Design review of an antibody Fv against a DUF695 domain-containing protein

An aspartate on a strand of the target, a DUF695 domain-containing protein, sits where both chains of this Fv meet the site: the heavy chain pairs with its charge and the light chain hydrogen-bonds to its backbone. All structures and binding outcomes here are computed, not measured.

Target sequence: MSESGGETVGGGGEHAVIARYRLAQEGFGEPGDRAAVREVARVVADAVGRAGAGEFDGNEFGGGEAVLYAYGPDADALFAVMEAALRGLPFRPAHVILRYGSAADPTAAQVRLDL

Starting design: VH: QVQLVQSGAEVKKPGSSVKVSCKASGYTFTSRFISWVRQAPGQGLEYLGIIVPLNGKTNYNEKFKGRVTITADKSTSTAYMELSSLRSEDTAVYYCARVLDPFGTIGGVPVVWGQGTMVTVSS VL: DVVMTQSPLSLPVTLGQPASISCRSSQSLVDSDGFNRLYWFQQRPGQSPRRLIYEPPPGSSGVPDRFSGSGSGTDFTLKISRVEAEDVGVYYCMQALQLPITFGQGTKLEIK

Predicted structure:
């Protein structure tokens, strides 16, 4: 049963949506690939903010991967807002982790979705 | 904007303790972890430990376990690192850093660093 | 502990020329999800380290396009295609596969 009504949860109750993509090149990826990820990050940040679903906390490159981080009170609602933009980014394999609770709670449920 | 502002430089005698503060702003303090890393003059970076500010849980590098204590004060959004039984080889710049969510691991990767606090241990 | 070994430890380079920094781990850094837990930091003189690949929202600039990374498993390389004056500093690799987090010794990049 998902938590509802929790608009401001101290860091302990915060859900997450974390997307990971395998880039074509190891390390930081090619400049064009980084630009594509940055554009999706900008779209996601705008969509999450406009929907009031949470906040986008940035992206990173390294180890042949790109990672995008978002947080909010409801991982399902957060992912629903992000999903189209995340699936539009073509790097594969790729997956999303939806975490239903704090990173500090080792018992928080997590769901992995392949993109 | 995310910032970590550390306390000022300290000069200490061998055998004493030092406590460095790290005030966080620009984000919800309890939503992310804080790690501590030091750098002796002319040397590389060395991990000390990490704290989960929400619940106070810590993990310490075994090299420093018994001498290092990391705490957090949620009411002031401030993390602290205390190193006891100081030796001359503890002379270093001490950094706090905000860690990204490590995908289910506590060891996470530092991304926003404080300005550093020089601790000098000398007779 | 996972040992991280960098080479060279000192890297004088001519402005505008490429630079390459090697990092080797004592064990594979490939995590169960298939990704390498290897990260690079730059420390300019007198400054805190900065992570080369993290871009906070909404940020304009991240790592300059002249920086690239390669490698997998135990052998990794950071490359700068055209060294600029602002690239002077010490570069560290770091593993975050297992605790304690460990860093390489650093590579000091200088303009000769």

Binder residues are marked HC (heavy chain) or LC (light chain), and unmarked residues belong to the target. Numbering runs sequentially along each chain.

According to the prediction, HC R32V makes the starting design worse at holding the target. The CDR-H1 arginine forms salt bridges with E14 and D57 and lies against Y71. Valine has neither the reach nor the charge to do the same, a likely cause, although the variant cannot be placed reliably on the target.

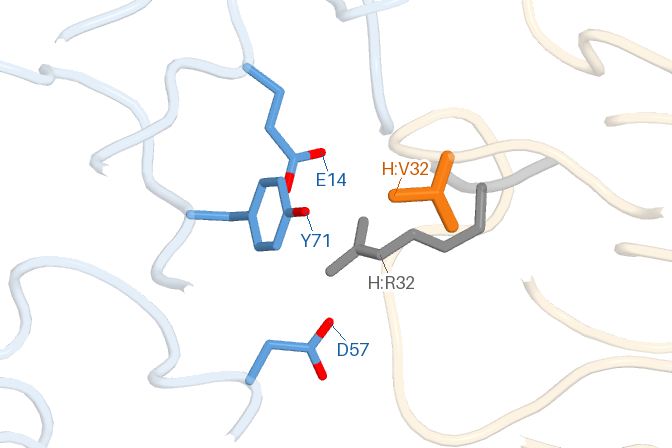
HC R32V, with the old side chain gray, the new one orange, and target residues E14, D57 and Y71 blue. Throughout, dashed lines are the polar contacts of just the one model drawn; the text follows the consensus of the predictions, so the two can differ.

In the LC F35R + LC Y54L variant, the modelled bond with the target is weaker than in the starting design. LC F35, in CDR-L1, rests against R20, E65 and H95, while the framework residue LC Y54 hydrogen-bonds to the D57 backbone. Arginine might be repelled by R20, and a leucine side chain cannot hydrogen-bond, but the variant's pose is uncertain and neither mutation can be singled out.

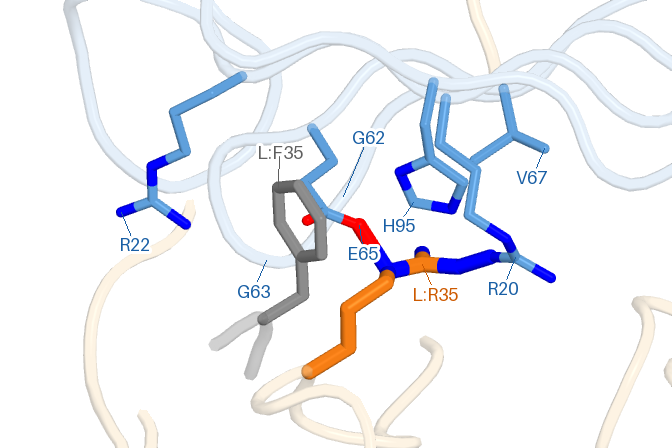
LC F35R near R20, R22, E65 and H95.

The HC T30Q + LC Y54S variant is expected to be a weaker binder than the starting design. Both original residues hydrogen-bond to the target backbone, HC T30 of CDR-H1 at G11 and LC Y54 at D57. The replacements are polar but differ in length, which could spoil that geometry. No dependable pose is available to check this.

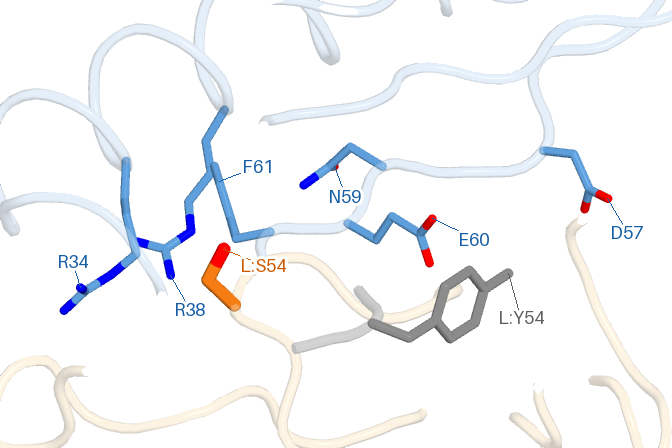
LC Y54S, laid onto the earlier design's pose, near D57, N59, E60 and F61.

HC F103Y + LC P56I is predicted to make the binder far better at holding the target, and this variant becomes the best design so far. In CDR-H3, the tyrosine keeps phenylalanine's contact with I97 but not those with I18 and R20. In CDR-L2, LC I56 settles against D57 and G58, where proline had no consistent contact. LC P57 leaves D57, and LC P58 reaches R38 and A41 on a helix. Replacing a rigid proline may let the loop seat better, though either mutation could account for the gain.

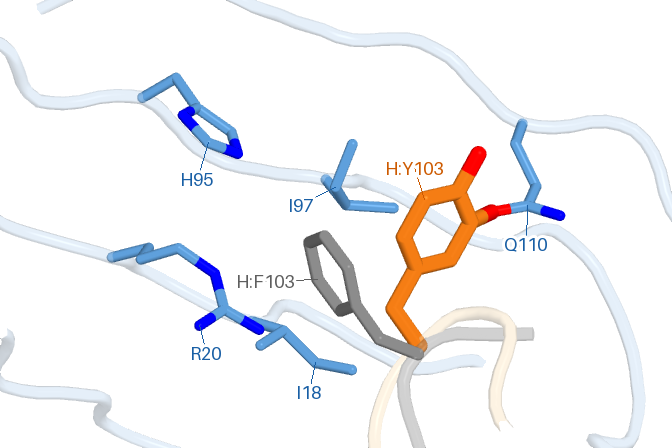
HC F103Y near I18, R20, H95 and I97.

With HC S31N, the computed bond is weaker than in the best design so far. The CDR-H1 serine touches E14, and asparagine keeps that contact while adding a hydrogen bond to the same residue. The contacts do not explain the loss.

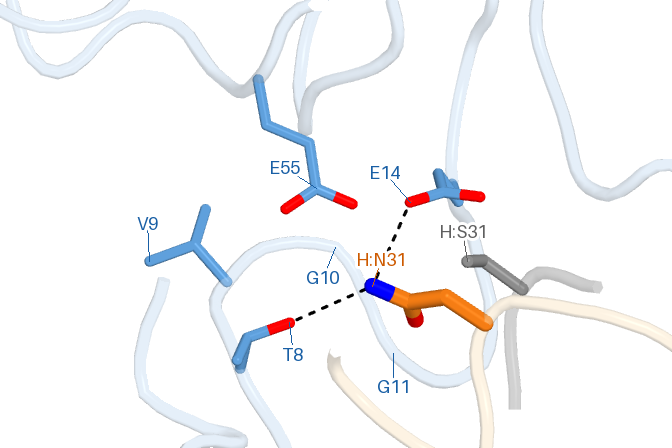
HC S31N near G10, G11 and E14.

The HC Y103W variant is a weaker predicted binder than the best design so far. Tryptophan spreads over I18, R20 and I97, where tyrosine meets only I97, and HC T28 gains a hydrogen bond to the target's E55. The larger ring may fit less comfortably, but the contacts show no clear penalty.

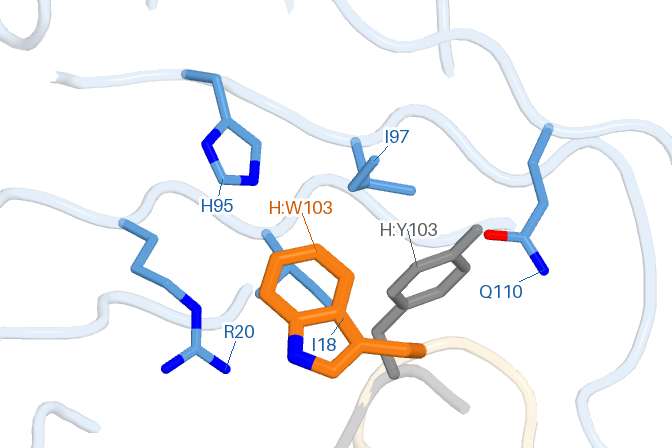
HC Y103W near I18, R20, H95 and I97.

According to the prediction, HC L100T improves the binder's hold on the target, and it is carried forward. Leucine and threonine at this CDR-H3 position both lie against Y69, but the neighbouring HC D101 now also meets I18 and Y69. The smaller side chain may give the loop room to sit closer to the target's strands.

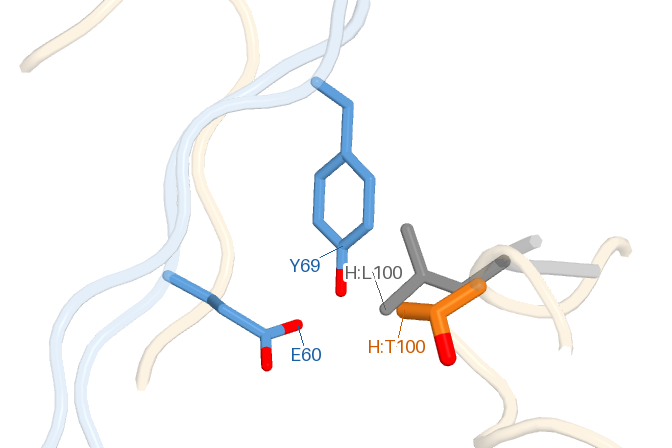
HC L100T near E60 and Y69.

In the LC Y54I variant, the predicted bond is far weaker than in the best design so far. Tyrosine hydrogen-bonds to the D57 backbone and covers G58 and E60, whereas isoleucine retains only E60. LC P58 also shifts from R38, A41 and R42 to D57. New packing of LC I53 against R34 and LC E55 against R38 apparently fails to compensate.

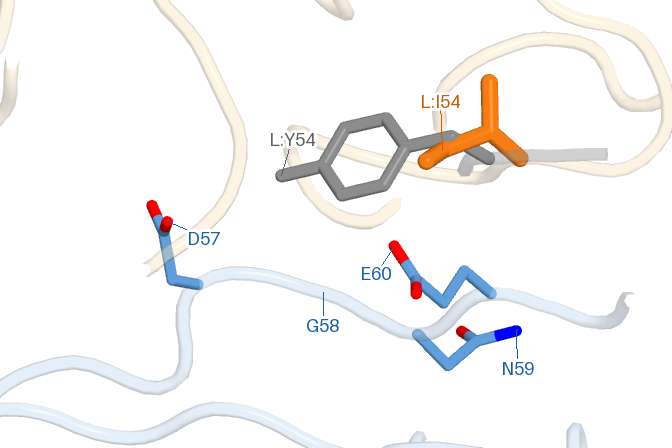
LC Y54I near D57, G58, N59 and E60.

The HC V109T variant is modelled as a stronger binder than the best design so far and takes its place. Neither residue at this CDR-H3 position keeps steady contact with the target, so the effect is probably indirect, perhaps through the way the chains sit together. The gains appear in the light chain: LC N36 forms a backbone-to-backbone hydrogen bond with G63, LC R51 hydrogen-bonds to the F61 backbone, and LC I53 reaches R34.

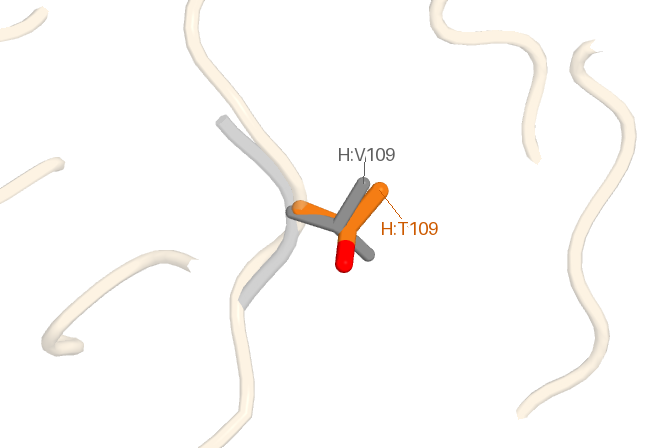
HC V109T, with no target residue close enough to be drawn.

LC Y54F is predicted to make the binder far worse at holding the target. Phenylalanine lacks only the hydroxyl, yet it loses the hydrogen bond to the D57 backbone and the packing against G58 and Y69, keeping just E60. HC S31 leaves E14 and HC T100 leaves Y69, while LC I56 picks up Y69 and LC P58 picks up D57. The hydroxyl seems to anchor the ring and help align both chains.

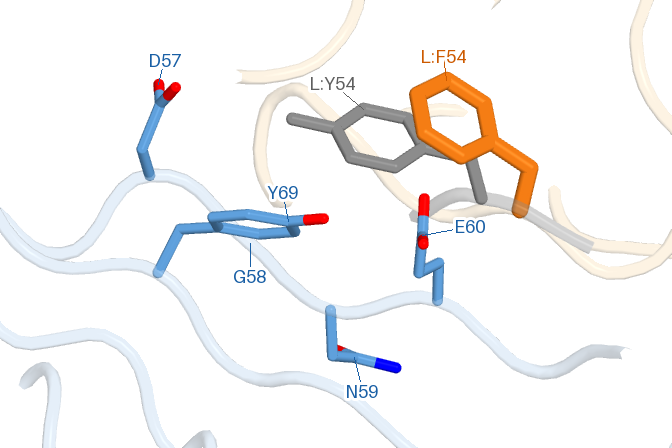
LC Y54F near D57, G58, E60 and Y69.

With HC Y27F, the modelled bond is weaker than in the best design so far. The CDR-H1 tyrosine has no persistent target contact, and phenylalanine only grazes the target's E55. HC Y103 loses the hydrogen bond to H95 that it makes in the best design so far, which suggests an indirect effect on loop positions.

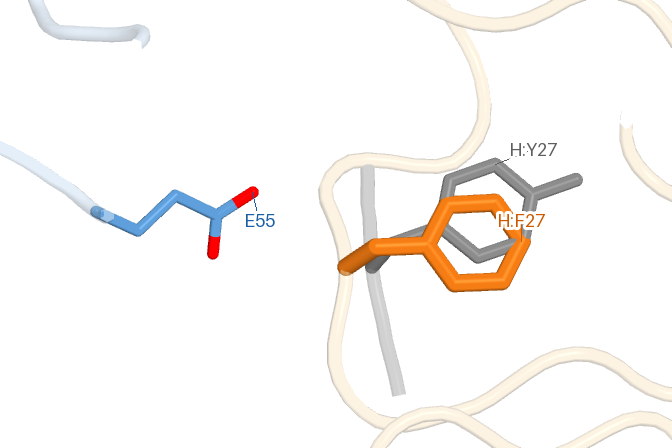
HC Y27F near the target's E55.

The HC T100Q variant is expected to be a far weaker binder than the best design so far. Glutamine stays against Y69 and adds a hydrogen bond to Y71, but hydrogen bonds disappear between HC Y103 and H95, LC G34 and R22, and LC N36 and G63. Since leucine also ranks below threonine, the space here probably suits a short side chain.

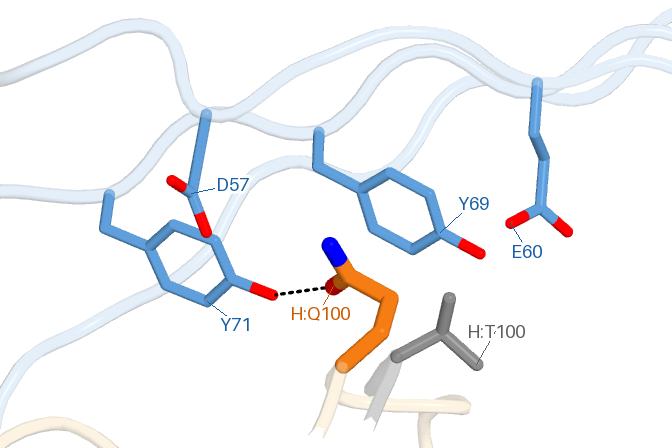
HC T100Q near D57, E60, Y69 and Y71.

According to the prediction, HC T28R + HC Y103S leaves the binder far worse at holding the target. In CDR-H1, arginine merely brushes E14, as threonine does. Serine trades tyrosine's packing against I18, R20 and I97 and its hydrogen bond to H95 for a hydrogen bond to R99. HC T100 also loses Y69, LC N36 loses G63, and LC Y54 loses G58. Uncovering the isoleucines is a plausible cause, but neither mutation is tested alone.

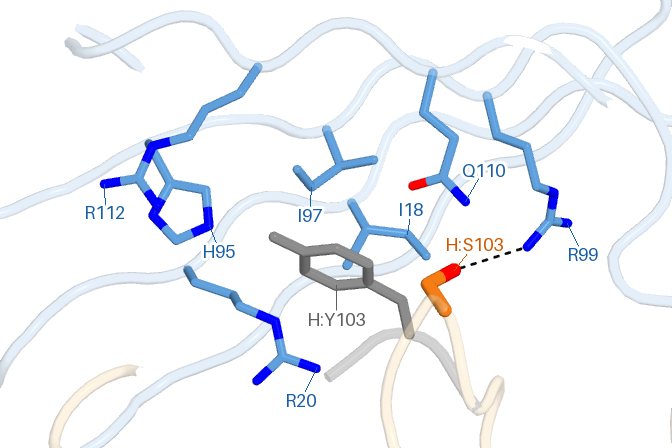
HC Y103S near I18, R20, H95, I97 and R99.

In the HC R98N variant, the computed bond is far weaker than in the best design so far. The CDR-H3 arginine forms a salt bridge with D57, while the shorter, neutral asparagine finds no lasting partner on the target. HC S31 also lets go of E14, and HC Y103 loses its hydrogen bond to H95, so the charge pair may help position the heavy chain.

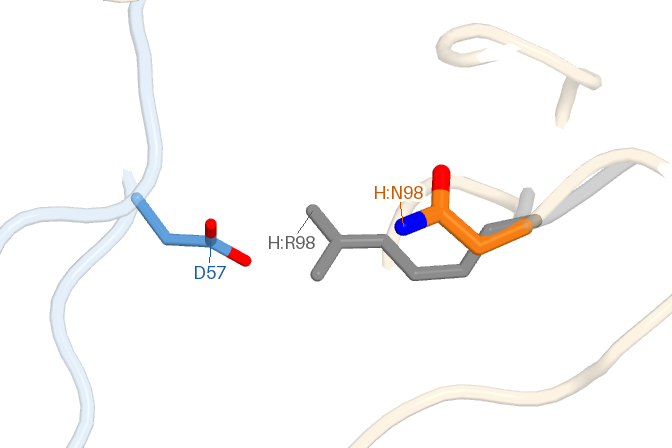
HC R98N near D57.

The HC T30S + HC Y103F variant is a weaker predicted binder than the best design so far. Serine gives up threonine's faint contact with S102. Phenylalanine keeps I18 and R20, moves from I97 to V67 and Y69, and cannot hydrogen-bond to H95. HC R32 gains a salt bridge with the target's E55, but HC L54 leaves A104 and LC N36 leaves G63. The hydroxyl may orient this ring, though the paired mutations leave the cause open.

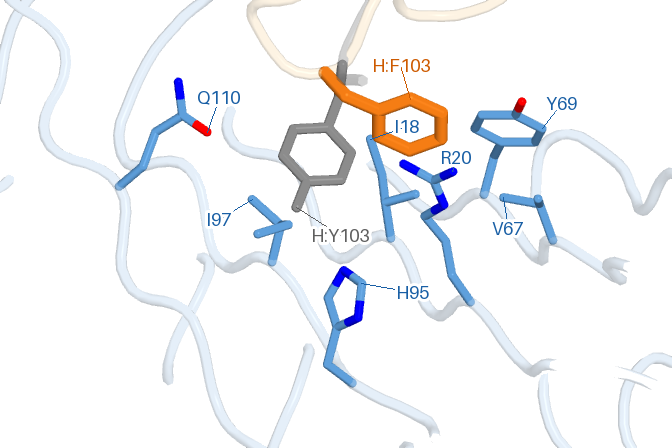
HC Y103F near I18, R20, V67, Y69, H95 and I97.

HC G104E + LC E55F is predicted to make the binder far worse at holding the target. In CDR-H3, glutamate forms salt bridges with R20 and R112, where glycine only skims R20. In CDR-L2, phenylalanine lies against N59 and keeps the backbone pairing with it, but loses glutamate's additional hydrogen bond there and its salt bridge and packing with R38. HC Y103 switches its hydrogen bond from H95 to R20, among other shifts. Losing the R38 pairing may outweigh the new salt bridges, or CDR-H3 may need glycine's flexibility.

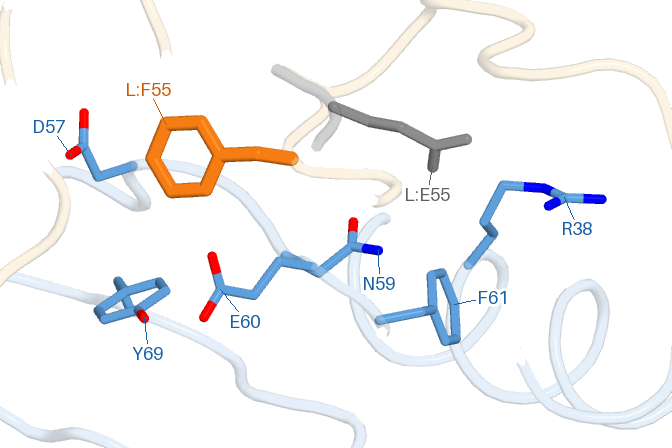
LC E55F near R38, N59 and F61.

The best design overall carries HC L100T + HC F103Y + HC V109T + LC P56I. It has a confidently modelled interface and is predicted to bind far better than the start.

Final design: VH: QVQLVQSGAEVKKPGSSVKVSCKASGYTFTSRFISWVRQAPGQGLEYLGIIVPLNGKTNYNEKFKGRVTITADKSTSTAYMELSSLRSEDTAVYYCARVTDPYGTIGGTPVVWGQGTMVTVSS VL: DVVMTQSPLSLPVTLGQPASISCRSSQSLVDSDGFNRLYWFQQRPGQSPRRLIYEIPPGSSGVPDRFSGSGSGTDFTLKISRVEAEDVGVYYCMQALQLPITFGQGTKLEIK

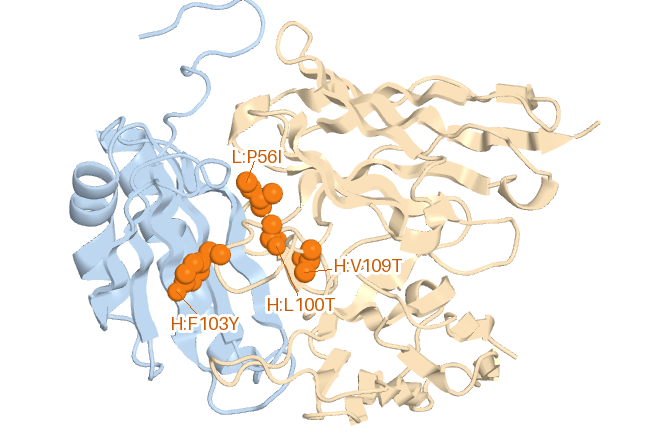
The whole final complex, with the target pale blue, the binder pale orange, and side chains that differ from the start as orange spheres.

The predictions favor a binder that holds the D57 to F61 strand with both chains. Arginines at HC 32 and HC 98 pair with D57, and tyrosine at LC 54 hydrogen-bonds to its backbone. LC I53 and LC E55 pair backbone to backbone with F61 and N59, and the glutamate also meets R38. In CDR-H3, the preference is for a compact threonine at HC 100 against Y69, tyrosine at HC 103 over I18, R20 and I97, and threonine at HC 109 away from the target. Isoleucine at LC 56 covers D57 and G58, though its benefit is seen only together with HC F103Y.

The predictions argue against short neutral replacements for those arginines, any of the tested substitutes for LC Y54, longer side chains at HC 100, and tryptophan at HC 103. Even the conservative HC Y27F and HC S31N are disfavored. An added hydrogen bond or salt bridge is not enough to justify a mutation on this target, especially when contacts elsewhere are lost.